The target is an integrase SAM-like N-terminal domain-containing protein from Acidobacteriota, and the sequence used here may be a single domain of it.

Target sequence: MRSLQAWVSRRVGGWSLVRARGTMVRYRYREDVLTWLTRHGVCPRPSTPPALAHEFVNDLYRYELRRLREQLVSGTIPRIGYADRVVALRRKYPLVSLRPSEWAEPVS

Starting minibinder, 88 residues: MDKEIVKELKELVGDVSSEEIEKFYELAAKAEENGDDKDEEKFRILGIEFSPYTAAKLLLATKDPKIRKFLKALLKEGIEEIKKEEEE

This is the structural model for those sequences.
């Protein structure tokens, strides 16, 4: 039986549309930041600028917040407890409280 | 399965059936839940690797048209690969 996991295991990085600028600047990400990024399914390389990784995580957070608000407006979830859901969502995204420069430092 | 997410993905990706998107999303979510990062290649965008589940969520999340176009292509290729494996 085949699965997406098997498909993912066979995929190579050839799907990446990466402009190769990493030979000029490399970054050392903080280990706690990498742990959270992995939880989000976001895995930077040493050539990945922290501003770029930050943009992706911020997009994910804003999407989840927008979705939660849409569910409130549509009546899918009740108004009671909404603030608790927003707080819970925010706790999943502590990285958005850090500036991109705080995620990693350039190395030479 | 969240039918609204599938509907949004179908509208963004195009040229794929709702069933194909449902299968992709369900498999991606299961892979993410099981934490199988160690044994699998990830999608790579602009020097960053993403799980397939996160890539699908980013397609819904991003406002950048270049990134959206790239993610659409990735999801289409992933769906086609699933179809190819099922033909065997």
């Amino acid at each position: 039986m085949r699965s997406l996991q098997a498909w993912v295991s066979r995929r190579v990085g050839g799907w990446s549309l990466v402009r190769a600028r990493g030979t000029m600047v490399r970054y050392r990400y903080r280990e706690d930041v990498l742990t959270w990024l992995t939880r989000h399914g976001v895995c930077p390389r040493p050539s990945t600028p922290p501003a770029l990784a930050h943009e992706f995580v911020n997009d994910l957070y804003r999407y989840e917040l927008r979705r939660l608000r849409e569910q409130l407006v549509s009546g899918t979830i009740p108004r009671i407890g909404y603030a608790d859901r927003v707080v819970a969502l925010r706790r999943k995204y502590p990285l958005v409280s850090l500036r991109p420069s705080e995620w990693a430092e350039p190395v030479s | 399965m969240d039918k609204e997410i599938v509907k949004e993905l179908k509208e963004l990706v195009g040229d794929v059936s709702s069933e194909e998107i449902e299968k992709f999303y369900e498999l991606a979510a299961k892979a993410e839940e099981n934490g199988d990062d160690k044994d699998e290649e990830k999608f790579r965008i602009l020097g960053i690797e993403f799980s397939p589940y996160t890539a699908a969520k980013l397609l819904l999340a991003t406002k950048d048209p270049k990134i959206r176009k790239f993610l659409k292509a990735l999801l289409k290729e992933g769906i086609e690969e699933i179809k190819k494996e099922e033909e065997e």

The site on the target spans an N-terminal stretch (L4, W7, V8, R11), a loop running through G41, V42, C43, P44, R45 and T48, and a helical surface that includes L52, F56, L60, Y63, E64 and R67. All structures and binding effects described here are computed, and none is measured.

The starting binder cannot be placed reliably on the target. Each step makes one substitution in the parent sequence, meaning the best binder so far, and is compared with it.

## Step 1: T54→D

Predicted affinity for the target decreases following T54→D, with the parent sequence as reference. A small, neutral side chain in binder helix 3 becomes a charged one. Neither version has a dependable pose, so contacts cannot explain the result. T54 stays.

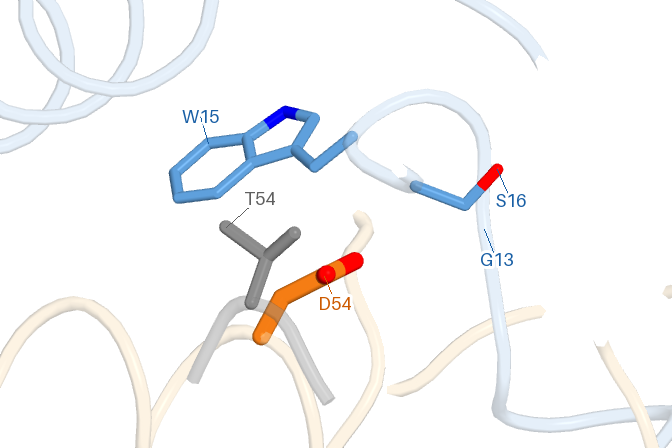
Binder T54→D near target G13, W15 and S16, with the old binder laid onto the new pose, the old side chain gray, the new one orange and target residues blue. In every panel, a dashed line is a polar contact in that particular model; some don't hold up in repeat predictions, and the text doesn't count them.

## Step 2: L74→E

L74→E likely makes a better binder than the parent sequence, according to the prediction. The complex now has a well-defined pose, in which E74 on binder helix 4 forms a salt bridge with target R11. Leucine cannot pair with arginine this way, so the new carboxylate plausibly helps orient the binder. E74 is carried forward.

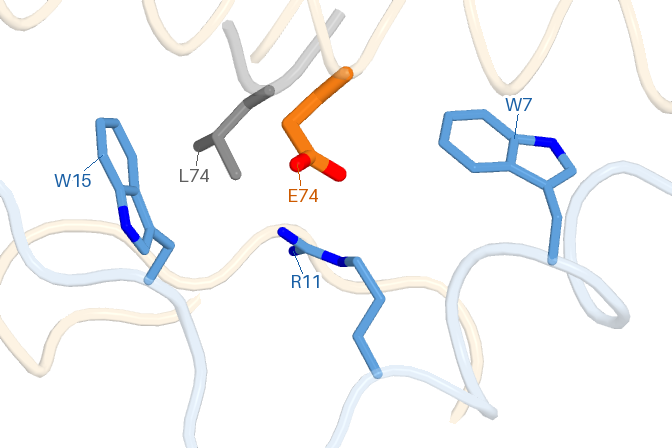
Binder L74→E with target W7, R11 and W15.

## Step 3: A61→M

For the A61→M variant, the modelled strength of binding shrinks sharply. A61, in binder helix 3, rests against target D59 and Y63, whereas methionine leaves the binder without a reliable placement. Alanine lets helices approach closely, and the longer side chain probably lacks room. A61 is retained.

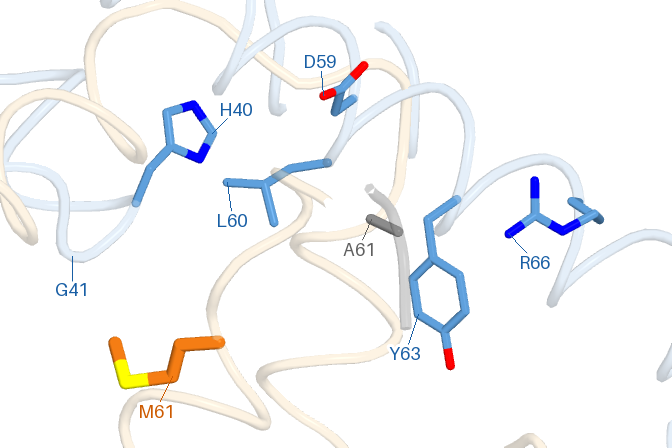
Binder A61→M, laid onto the earlier design's pose, with target D59, L60, Y63 and R66.

## Step 4: I48→V

Computed affinity falls below that of the parent sequence following I48→V. Binder loop residue I48 lies against target T48, L52, A53 and F56. Valine, one carbon smaller, no longer reaches A53, suggesting that it fills this nonpolar patch less well. Binder R44 also loses target G14, and binder I67 and F70 lose target L17, so the cost may not be purely local. I48 stays.

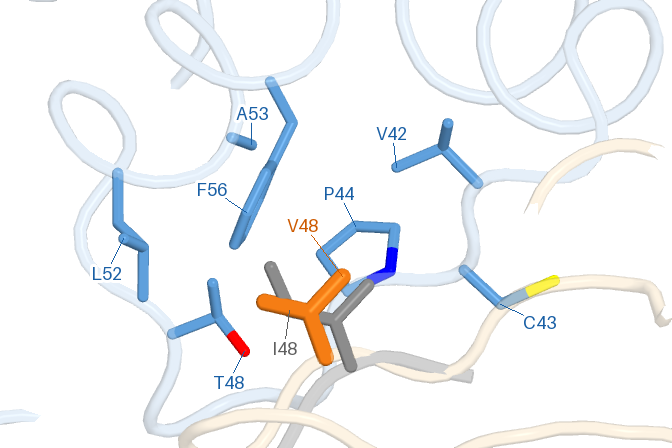
Binder I48→V among target T48, L52, A53 and F56.

## Step 5: F50→K

With F50→K, the design is expected to be a far poorer binder than the parent sequence. The ring of binder loop residue F50 sits against target V42 and F56, and with lysine no trustworthy pose emerges. Trading an aromatic surface for a charge beside these hydrophobic residues is the likely problem. F50 is kept.

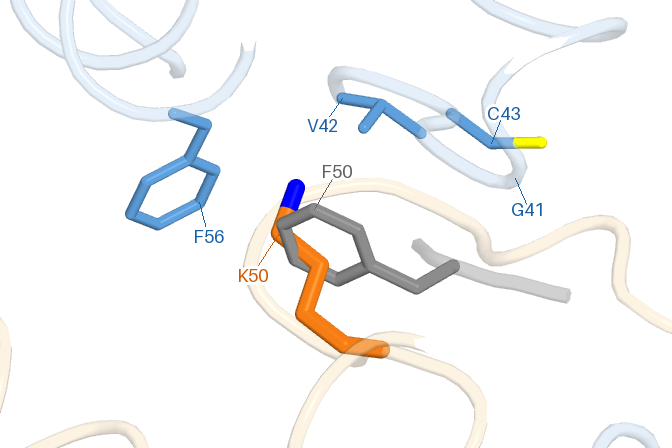
Binder F50→K beside target G41, V42, C43 and F56.

## Step 6: F43→I

For the F43→I variant, predicted binding persists at about the same strength. Binder loop residue F43 leans on target W7, while isoleucine finds no consistent partner, and binder R44 loses its contact with target G14. These contacts seem to contribute little here. With no clear gain, the parent sequence is unchanged.

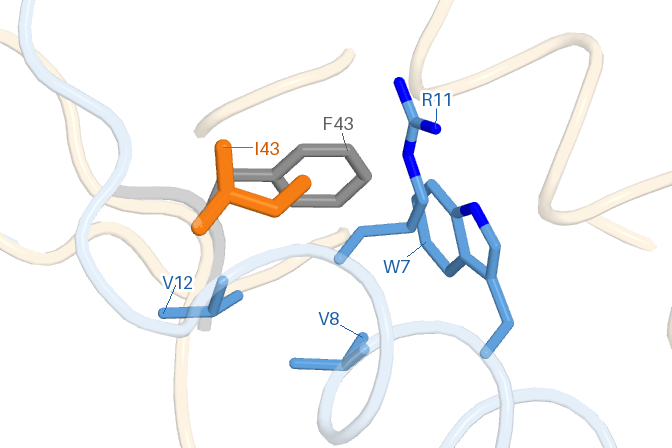
Binder F43→I near target W7, V8, R11 and V12.

## Step 7: E74→I

Relative to the parent sequence, modelled affinity decreases following E74→I. The salt bridge to target R11 gives way to packing against target W7 and W15, and binder E77 also meets W15. Meanwhile, binder L60 loses its backbone hydrogen bond to target R66, and binder I67 leaves target L17. The added packing apparently does not repay these losses. Glutamate is predicted to outperform both leucine and isoleucine here, and it stays.

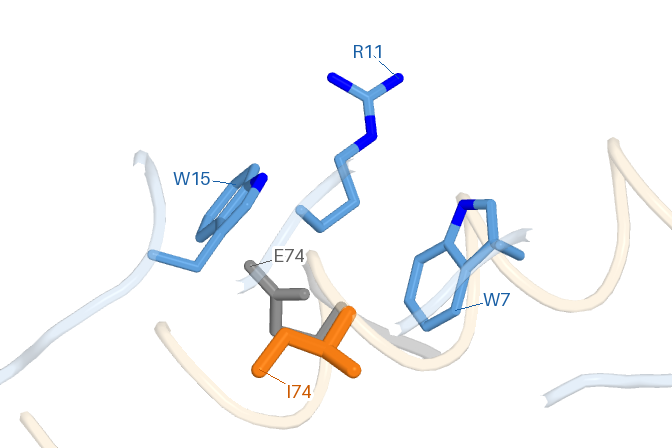
Binder E74→I with target W7, R11 and W15.

## Step 8: A61→L

A61→L is predicted to give a much poorer binder than the parent sequence. Alanine's fit against target D59 and Y63 is replaced by an uncertain pose. Leucine suits helices well, so its bulk is the more probable cause, as with methionine. The substitution is dropped.

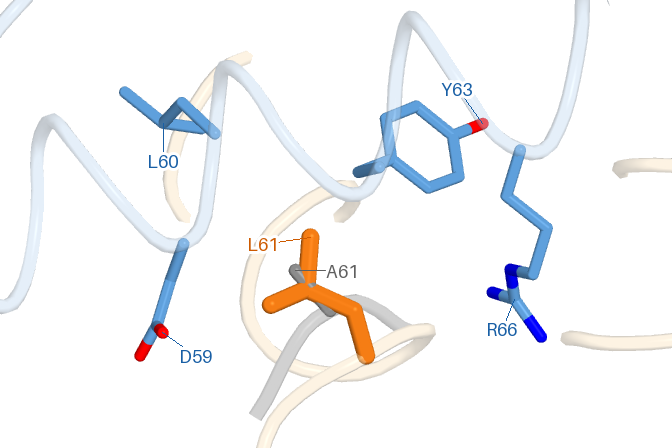
Binder A61→L with target D59, L60, Y63 and R66.

## Step 9: L60→N

For the binder's L60→N variant, computed binding strength drops steeply. This helix 3 leucine lies against target Y63, and its backbone hydrogen-bonds to target R66. With asparagine, the binder cannot be positioned with confidence. A polar amide covers an aromatic ring less well and is less favorable in a helix, and either could contribute. Leucine remains.

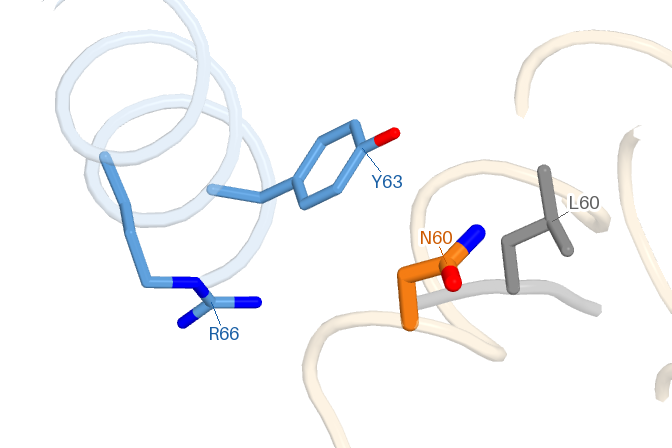
Binder L60→N beside target Y63 and R66.

## Step 10: A61→Y

Following A61→Y, predicted affinity falls far below that of the parent sequence. Where alanine meets target D59 and Y63, tyrosine yields no dependable complex. A ring might in principle stack on Y63, but the result again suggests too little space. A61 stays.

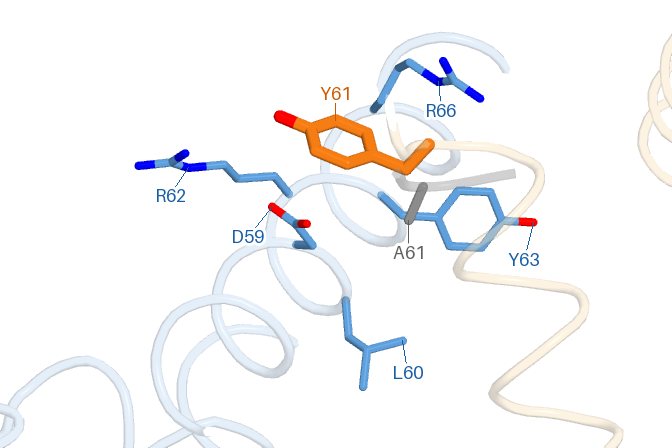
Binder A61→Y with target D59, L60, R62, Y63 and R66.

## Step 11: E85→Q

E85→Q leaves the binder on par with the parent sequence in predicted affinity. Near the end of binder helix 4, E85 only grazes target R2, S3 and A6, while glutamine settles against S3. Elsewhere, binder K63 approaches the similarly charged target R66, and binder I67 and F70 lose target L17. These changes may be minor or may cancel, and Q85 is not adopted.

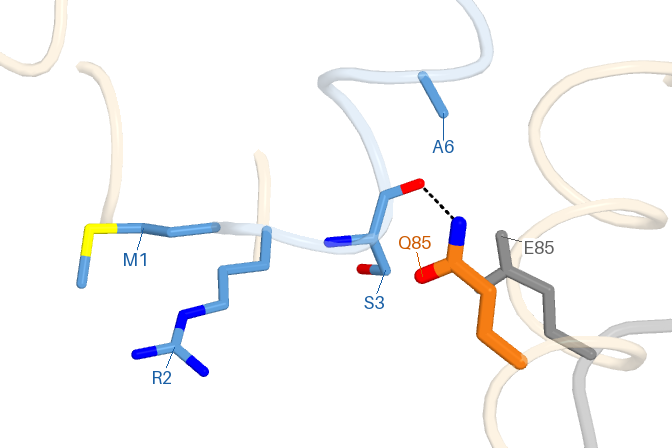
Binder E85→Q near target M1, R2, S3 and A6.

## Step 12: E41→P

For the E41→P variant, the modelled strength of binding grows greatly. Binder loop residue E41 hardly reaches target V8, but proline nestles against target L4, Q5 and V8. Its nonpolar ring suits that largely hydrophobic surface, and its restricted backbone may steady the loop.

The pose also shifts. Binder R44, A61 and I67 lose target G14, D59 and L17, respectively, and binder K63 moves near the like charge of target R66. The gain may therefore reflect the new arrangement as well as proline's own packing. P41 joins E74 in the parent sequence.

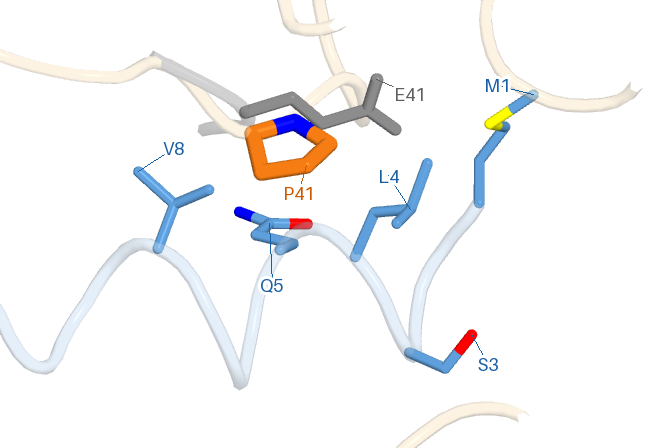
Binder E41→P with target L4, Q5 and V8.

## Step 13: A61→M

Against the new parent sequence, computed affinity decreases sharply following A61→M. Binder A61 now rests only on target Y63, yet methionine again leaves the pose unresolved. The shift seems not to have opened room for a larger side chain, and alanine is kept.

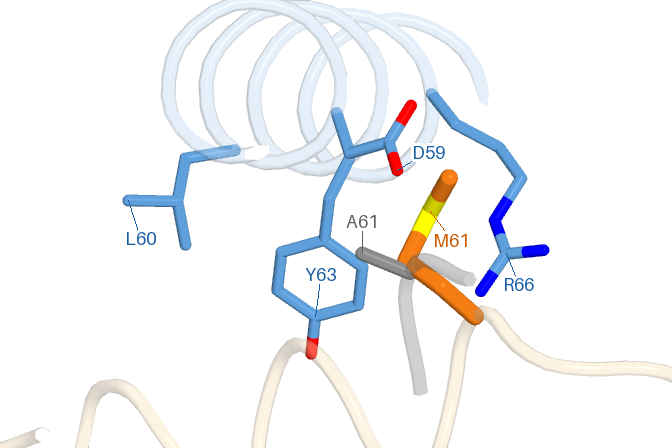
Binder A61→M with target D59, L60, Y63 and R66.

## Step 14: R44→G

R44→G is expected to produce a poorer binder than the parent sequence. Binder loop residue R44 lies near target R45, a potentially repulsive pairing, whereas glycine just brushes target W15 and S16. Binder K30 and K42 gain contacts with target M1 and C43, respectively, and the backbone of binder G47 hydrogen-bonds to target T48. These apparent benefits do not explain the decline, though glycine may make the loop too flexible. R44 stays.

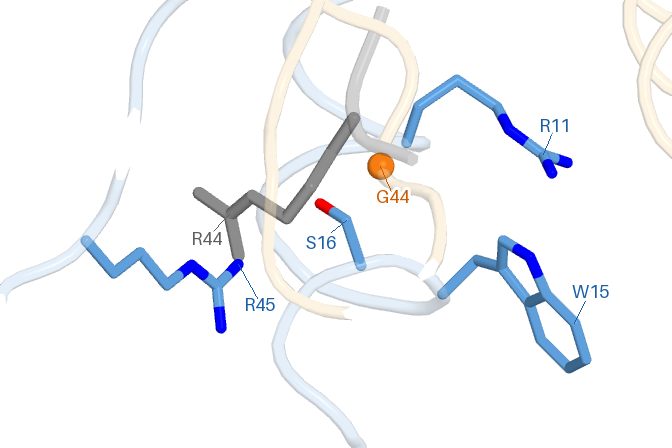
Binder R44→G near target R11, W15, S16 and R45.

## Step 15: F50→Y

For the F50→Y variant, predicted binding strength shrinks drastically. Phenylalanine fits against target V42 and F56, and adding just a hydroxyl leaves no reliable pose. Together with the lysine result, this suggests a snug, nonpolar environment that poorly accommodates a polar tip. F50 is retained.

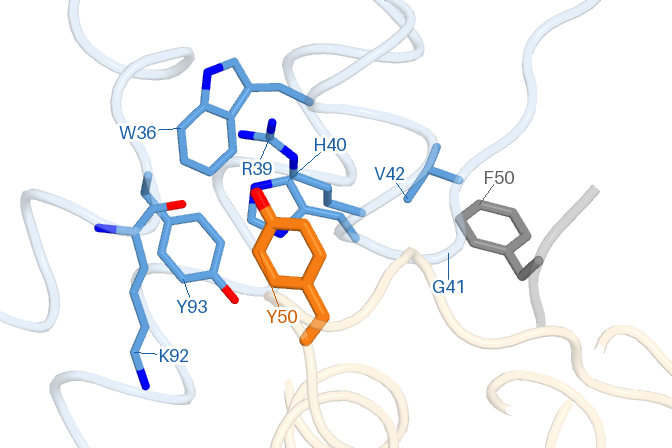
Binder F50→Y, laid onto the earlier design's pose, with target W36, H40, G41, V42 and Y93.

## Step 16: L46→F

Modelled affinity falls far below that of the parent sequence following L46→F. Binder loop residue L46 contacts target V18 and L52, while phenylalanine keeps L52, loses V18 and reaches target L4, W7 and F56. The contacts alone do not account for the loss. The rigid ring may strain the loop or disturb neighboring packing, so touching more of the target need not mean fitting it better. L46 stays.

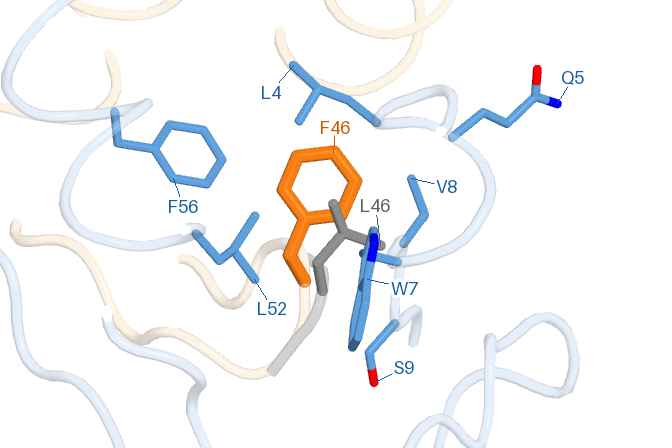
Binder L46→F among target L4, W7, V8, L52 and F56.

## Step 17: E49→R

With E49→R, the design is predicted to be a far better binder than the parent sequence. Both residues make the same backbone-to-backbone hydrogen bond from the binder loop to target C43, so that bond does not explain the gain. The pose shifts, bringing binder I48 against target V42 and binder R44 against target R45, and separating binder K63 from target R66. The charge reversal may act indirectly, by changing how the loop sits. R49 is carried forward with P41 and E74.

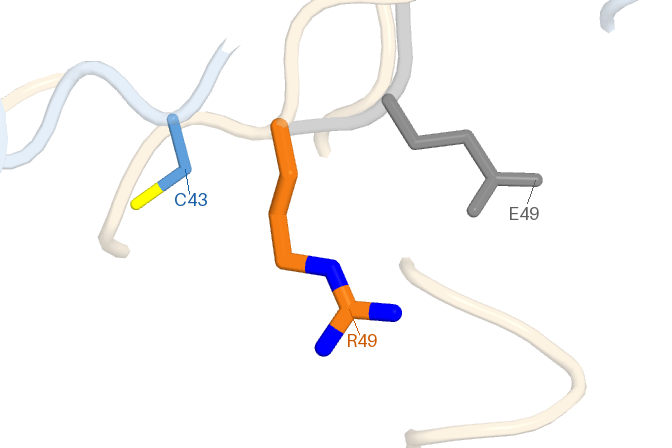
Binder E49→R beside target C43, with the old binder laid onto the new pose.

## Step 18: R49→K

For the R49→K variant, computed binding strength persists at roughly the same level. Lysine keeps the backbone bond to target C43, although binder I48 loses target V42. What matters at position 49 may be a positive charge, or simply the absence of glutamate, more than arginine's particular shape. The parent sequence keeps R49.

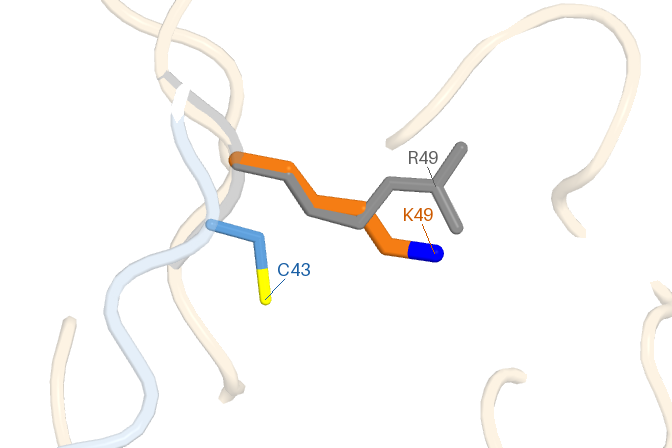
Binder R49→K beside target C43.

## Step 19: I48→V

Predicted affinity is approximately maintained following I48→V, with the parent sequence as reference. Isoleucine now touches target V42, P44, T48, L52, A53 and F56, of which valine retains P44, T48 and F56. The same substitution is unfavorable in step 4, and the contacts do not show why it is tolerated here. The interface may depend less on this side chain after E41→P/E49→R. I48 stays.

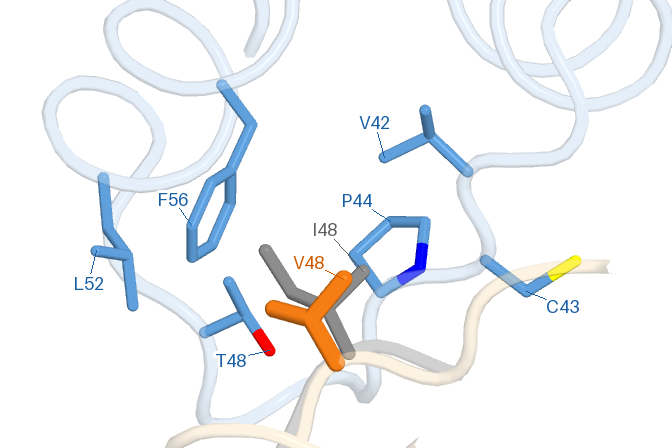
Binder I48→V among target V42, P44, T48, L52 and F56, with the old binder laid onto the new pose.

## What the target wants

The best design overall is the one from step 17, carrying E41→P/E49→R/L74→E. It is predicted to bind far better than the start, with a confidently modelled interface.

Final binder sequence: MDKEIVKELKELVGDVSSEEIEKFYELAAKAEENGDDKDEPKFRILGIRFSPYTAAKLLLATKDPKIRKFLKAELKEGIEEIKKEEEE

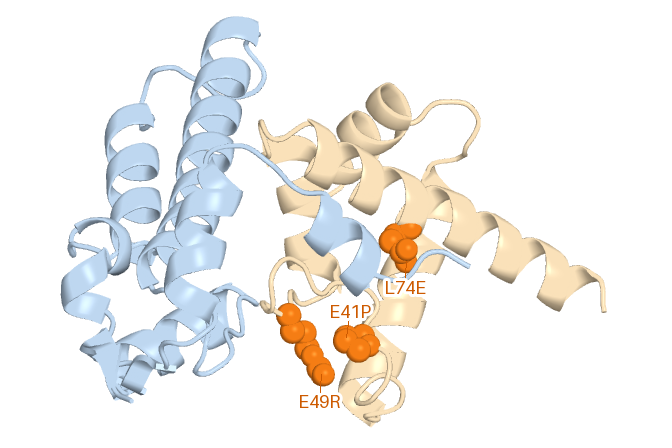
The whole final complex, with the target pale blue, the binder pale orange and the E41→P/E49→R/L74→E side chains as orange spheres.

The predictions favor a binder loop that combines backbone pairing with closely fitted hydrophobic side chains. The backbones of binder R49 and S51 hydrogen-bond to those of target C43 and G41. Binder L46 covers target V8 and L52, I48 fills the patch around target T48 and F56, and F50 meets target V42 and F56. Leucine is preferred to phenylalanine at 46, and phenylalanine to tyrosine or lysine at 50. Isoleucine is the safer choice at 48, since tolerance of valine depends on the background.

On binder helix 3, the predictions favor a small alanine at 61 and a hydrophobic leucine at 60, both against target Y63. Threonine is preferred to aspartate at 54, where it hydrogen-bonds to the backbone of target H40 in the final model. Binder L58 and I67 add packing against target F56, and binder D2, K57 and D64 form salt bridges with target R67, E64 and R11, respectively, though no step tests these positions.

The computed gains come from proline at binder position 41, a basic residue at 49 and glutamate at 74. Neither P41 nor E74 is among the final interface contacts, so their original interactions should not be assumed to survive changes of pose. The predictions argue against bulk at 46 or 61, polar side chains at 50 or 60, glycine at 44, glutamate at 49, and leucine or isoleucine at 74.